The target is an acetyltransferase from Lactobacillales: MIKKISQMTHTQLDRLMVIWLNSNSDAHEFIGQDYWKSHEVEVRAALPNAEIYVYETEDEILGFIGLIDNYIAGLFVDKAYRGLGIGRQLLAEAKKEKDDLQLQVFVKNTQAVTFYQSQDFAILTTQLDEKTNETELVMTWVKK

The starting design is a 90-residue minibinder: DDDDEEEQLDFFGVLGFPYRDPRFRRLFRRYLRRYRAFRRLYRRRGREPSEEEIEEFRRELDEEAEEAEDPQDRLYIKIIIVVLIAFLLL

The site on the target includes a helical stretch from Tyr35 to Asn49, a patch around Ile68 and Tyr71, and a charged run of Asp129, Glu130 and Lys131. The binder meets it mainly with its first helix, the following loop and its fourth helix. Every structure and outcome here is computed rather than measured, so effects on binding are presumably reasonable guesses.

We begin with Phe11Ile, Tyr19Arg and Leu89Gln in the binder, a set strongly favored by the calculation. Ile11 keeps the packing against target His39 and Glu42 but gives up Val43. Arg19 turns a hydrogen bond to target Asp129 into a salt bridge, while position 89 still only grazes target Asn49. The charge pairing is a plausible contributor, though no substitution is isolated. This becomes the baseline, the design we build on.

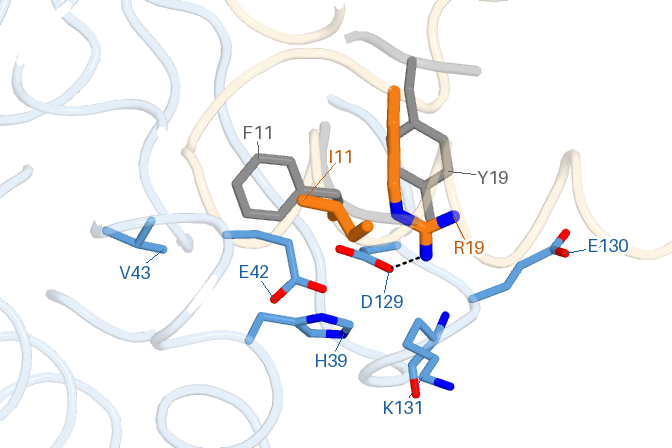
Phe11Ile and Tyr19Arg near target His39, Glu42 and Asp129, with old side chains gray, new ones orange and target residues blue. Here and below, any dashes link polar atoms that lie close in one sampled model; the text follows the consensus of the predictions, so the two can differ.

The next step, Gly13Val with Arg19Lys, is strongly disfavored. Val13 gains contact with target Lys131, but Lys19 loses the bridge to target Asp129, and binder Ile11 and Leu15 shed some packing. Positive charge alone may not replace arginine's reach, though the valine could equally be responsible.

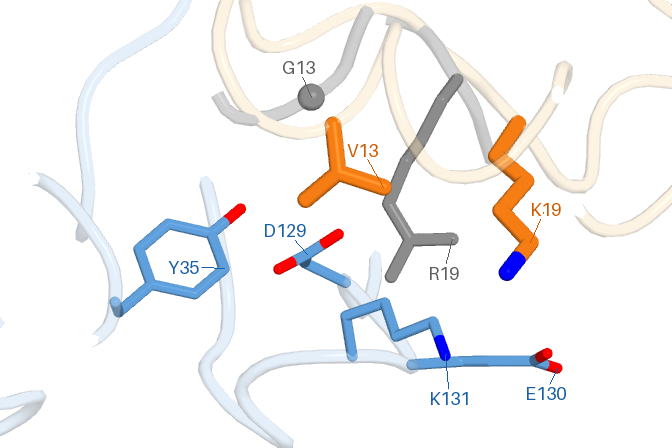
Arg19Lys and Gly13Val with target Tyr35, Asp129, Glu130 and Lys131.

Arg20Pro, Leu75Trp and Ala86Ser together are also heavily disfavored, and no reliable complex emerges. In the baseline, Arg20 pairs with target Glu130, Leu75 lies against target Asp69, Asn70 and Tyr71, and Ala86 meets target Ala45 and Ala46. Lost charge, added bulk or added polarity could each be the cause.

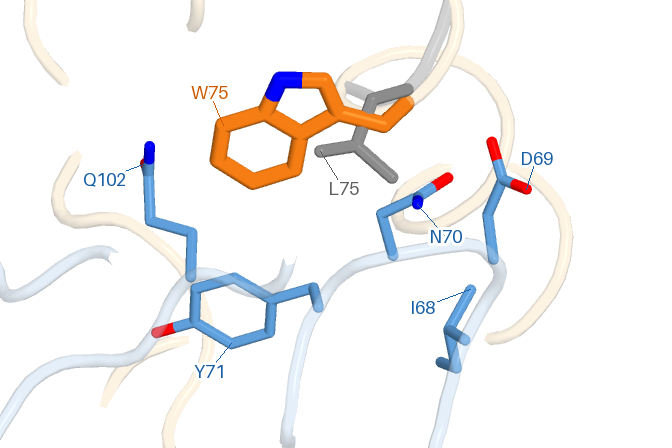
Leu75Trp beside target Ile68, Asp69, Asn70 and Tyr71.

With Gly16Tyr, Gln72Leu and Leu75Ile, the calculation strongly disfavors the design and cannot place it with confidence. Gly16 has a backbone hydrogen bond to target Tyr71, where a large ring may not fit. Leucine cannot make Gln72's hydrogen bond to target Gln102, and isoleucine changes the shape offered to target Asp69 through Tyr71.

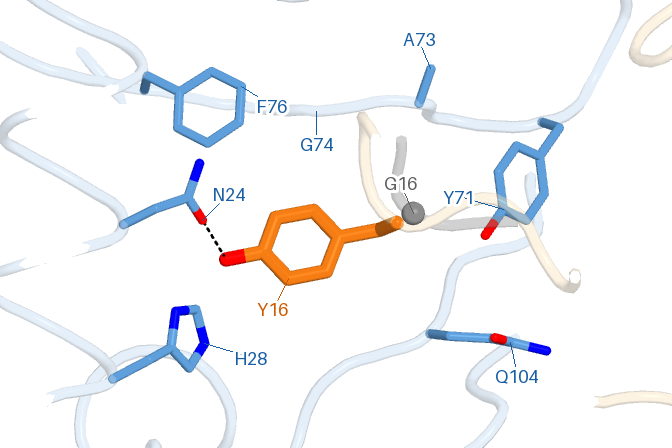
Gly16Tyr with target Tyr71, Ala73 and Gln104.

Now take Phe17Ile and Leu90Val, which are disfavored. Phe17 spans target Ile68, Tyr71 and Ala73, with a backbone hydrogen bond to Gln104; isoleucine retains only Tyr71. Position 90 moves from target Ala45 to Val41 as the binder shifts. The broad ring probably covers this patch better.

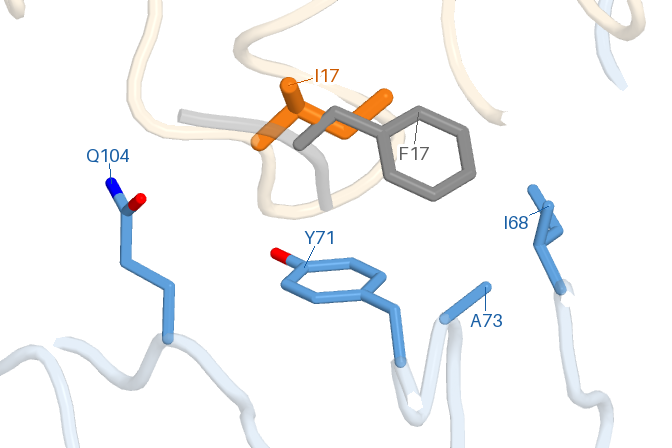
Phe17Ile with target Ile68, Tyr71, Ala73 and Gln104.

Val14Arg, on its own, is strongly disfavored. Valine nestles against target Trp20, Tyr35 and His39. Arginine adds hydrogen bonds to target Ser38, His39 and the Tyr35 backbone, but leaves Trp20, and binder Asp10 loses its bridge to target Lys131. This aromatic cluster seems to prefer a compact nonpolar partner.

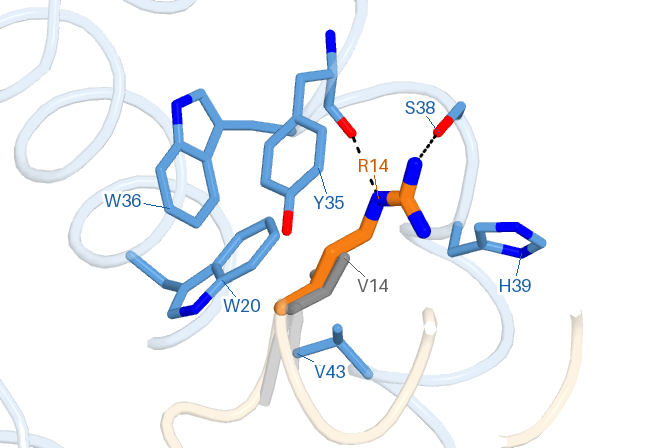
Val14Arg among target Trp20, Tyr35, Ser38 and His39.

The calculation likewise strongly disfavors Leu15Val, Ala86Gly and Phe87Leu. Val15 loses leucine's packing on target Val43 and Ala46, Gly86 withdraws from target Ala45 and Ala46, and position 87 trades target Glu42 for Ala45. The binder shifts, perhaps because smaller side chains leave this helical face underfilled.

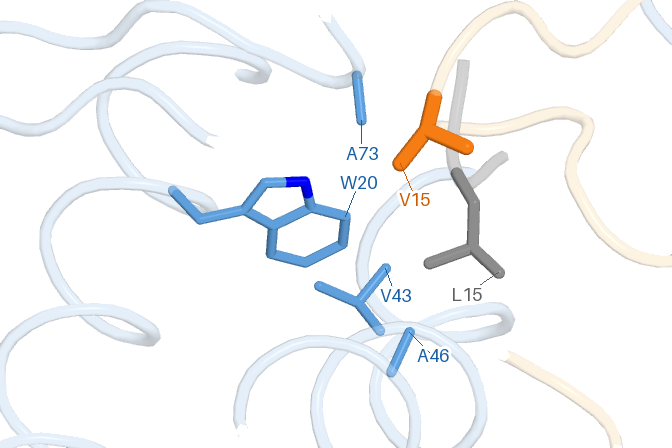
Leu15Val near target Trp20, Val43, Ala46 and Ala73.

Leu15Met with Leu75Ile is favored. Flexible methionine keeps target Val43 and Ala46 and also reaches Glu42, while Ile75 keeps leucine's partners. Binder Arg74 takes over from Lys78 in bridging to target Asp69. Both substitutions enter the baseline and share the credit. Since Ile75 is tolerated here, the earlier failure more likely came from Gly16Tyr or Gln72Leu.

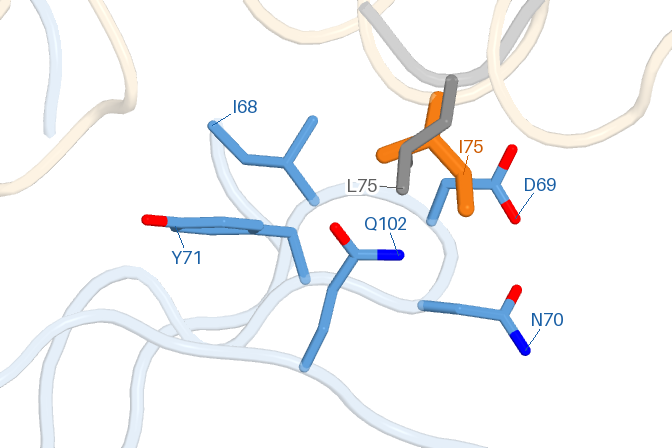
Leu75Ile against target Asp69, Asn70 and Tyr71.

Next come Arg20Phe, Arg74Gln and Ile79Leu, strongly disfavored and left without a dependable binding mode. They remove the charges paired with target Glu130 and Asp69 and reshape a side chain resting on target Ile68 and Tyr71. We cannot separate those effects.

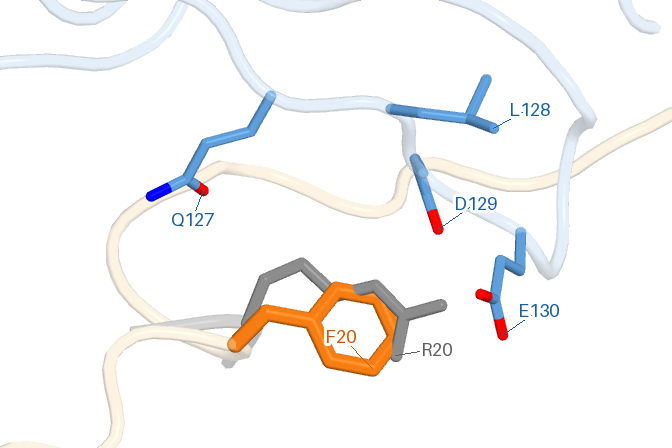
Arg20Phe, laid onto the earlier design's pose, near target Asp129 and Glu130.

For Asp62Glu, the calculation is essentially indifferent. Neither acid, on the binder's third helix, makes lasting contact with the target, and the baseline stays.

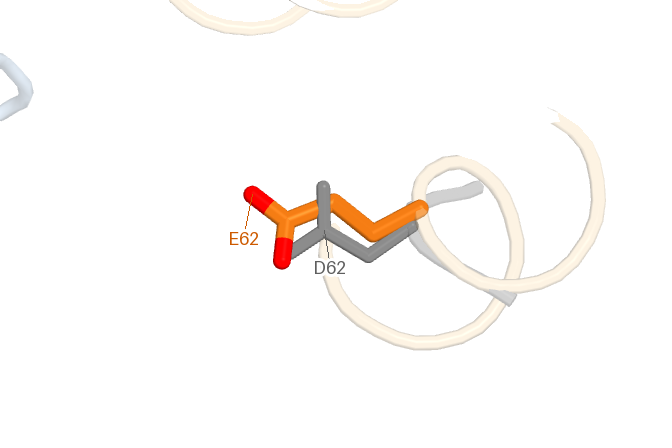
Asp62Glu, with no target residue close enough to draw.

Tyr42Phe is also about neutral and is not kept. This position on the binder's second helix is off the interface, so removing the hydroxyl costs no target contact.

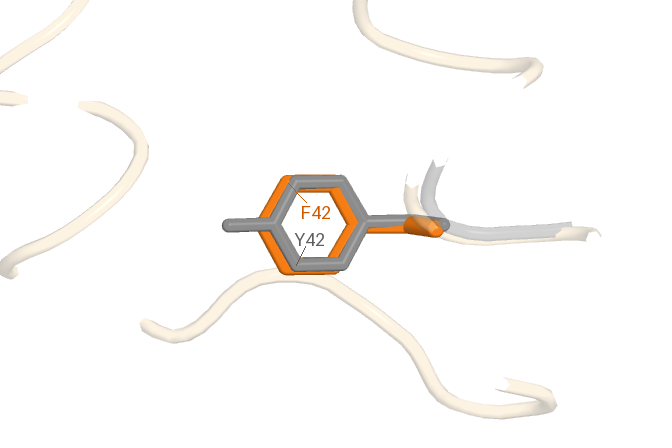
Tyr42Phe, with no target residue within drawing range.

The single substitution Arg74Phe is strongly disfavored. The salt bridge to target Asp69 disappears, and the ring makes only glancing contact. Binder Ile75 also loses target Asp69 and Asn70, and binder Arg20 loses its bridge to target Glu130. The arginine may therefore help seat more than its own neighborhood.

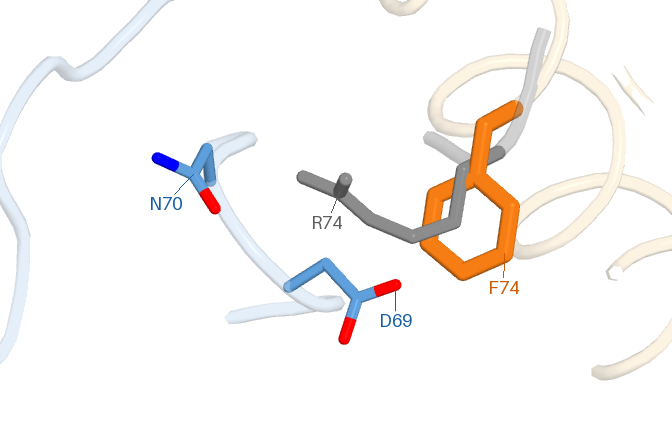
Arg74Phe beside target Asp69 and Asn70.

Combining Val14Trp, Gln72Leu and Arg74Lys is heavily disfavored, with no trustworthy placement. Tryptophan may crowd the target's aromatic cluster, leucine again forfeits the bond to target Gln102, and lysine alters the partner for target Asp69.

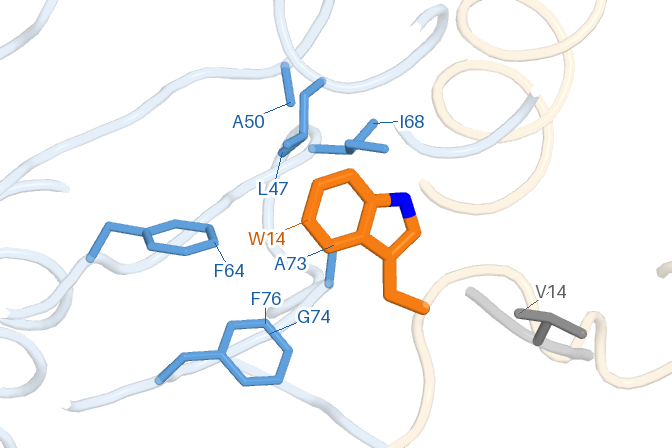
Val14Trp, laid onto the earlier design's pose, with target Leu47, Phe64, Ile68 and Phe76.

Arg20Ile with Tyr76Ser is strongly disfavored too, and the binder's position is again uncertain. Isoleucine cannot pair with target Glu130. Tyr76 only brushes target Gln102, but it could matter to the binder's own fold.

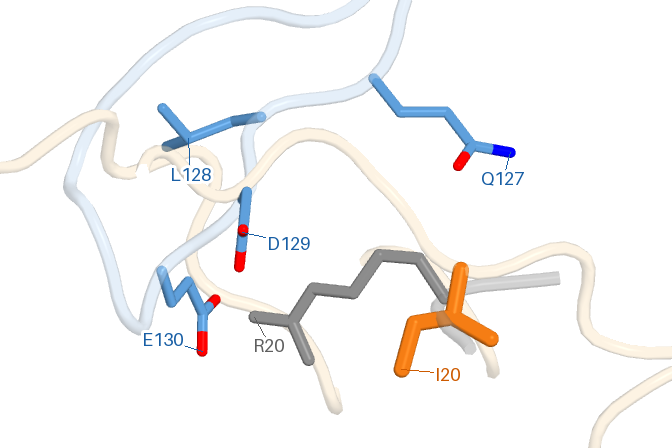
Arg20Ile, laid onto the earlier design's pose, near target Gln127 through Glu130.

The calculation disfavors Glu7Gly with Leu90Gln. Position 7 loses a faint contact with target His39, Gln90 still rests on target Ala45, and binder Met15 slips off target Glu42. These small changes explain little; glycine may loosen the first helix.

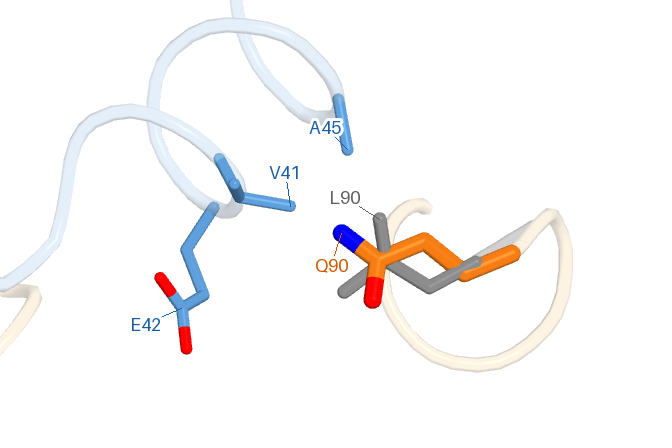
Leu90Gln near target Val41, Glu42 and Ala45.

Asp10Tyr, Arg20Leu and Arg74Lys are disfavored as a group. Tyr10 packs on target Tyr35 and His39, Leu20 on target Gln127 and Asp129, and Lys74 hardly reaches target Asp69. The salt bridges to target Lys131, Glu130 and Asp69 are gone, and the new packing apparently does not compensate.

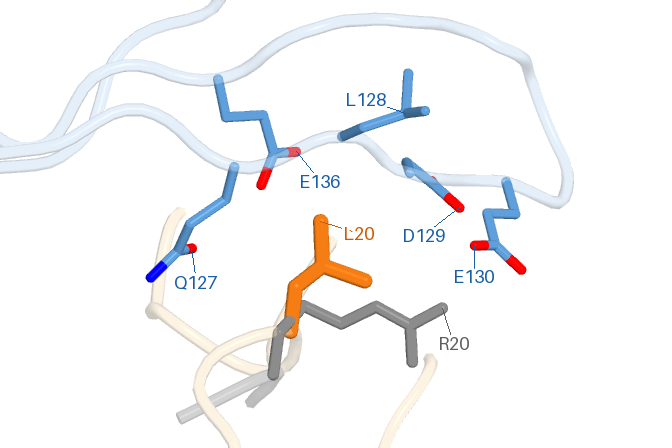
Arg20Leu with target Gln127, Asp129 and Glu130.

Then Gln8Phe is favored by the calculation and joins the baseline. Neither side chain holds a contact with the target. Elsewhere, binder Lys78 regains its bridge to target Asp69, but binder Glu7 and Glu66 approach like charges and some packing is lost. The contacts do not explain the gain, which may arise within the binder.

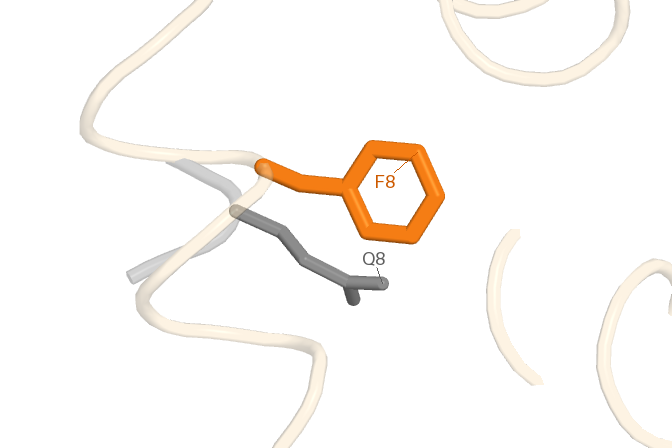
Gln8Phe, with no target residue near enough to show.

That gives the best design overall: DDDDEEEFLDIFGVMGFPRRDPRFRRLFRRYLRRYRAFRRLYRRRGREPSEEEIEEFRRELDEEAEEAEDPQDRIYIKIIIVVLIAFLQL

It carries Gln8Phe, Phe11Ile, Leu15Met, Tyr19Arg, Leu75Ile and Leu89Gln. The calculation strongly favors it over the start and predicts its interface with confidence.

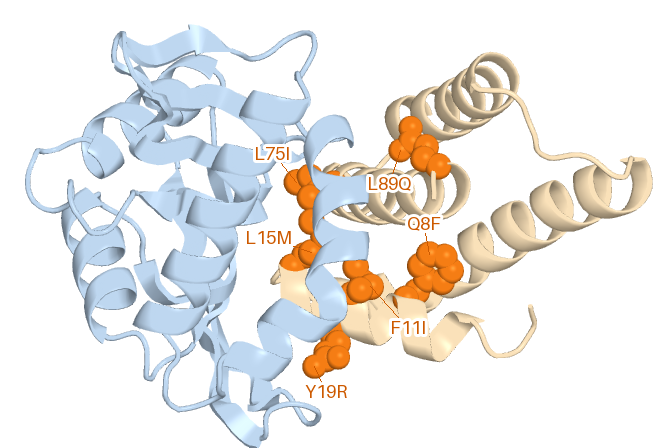
The final complex, with the target pale blue, the binder pale orange and side chains that differ from the start as orange spheres.

So what does this target want? The predictions favor a fitted nonpolar center. Binder Ile11, Val14 and Met15 cover the target's aromatic cluster and neighboring helix, with a compact side chain at 14 and a longer one at 15. Gly16 and Phe17 lie by target Tyr71, Ile75 and Ile79 complete that patch, and Ala86 meets the target's alanines.

Around that center, the predictions favor arginines at binder positions 19, 20 and 74, facing target Asp129, Glu130 and Asp69. Binder Asp10 pairs with target Lys131, and binder Gln72 with target Gln102. They argue against burying charge or bulk at 14, shrinking the packing residues, trading salt bridges for hydrophobic contact, or assuming lysine can replace arginine. Of these preferences, only valine over arginine at 14 and arginine over phenylalanine at 74 are tested alone; the others are inferred from combined substitutions.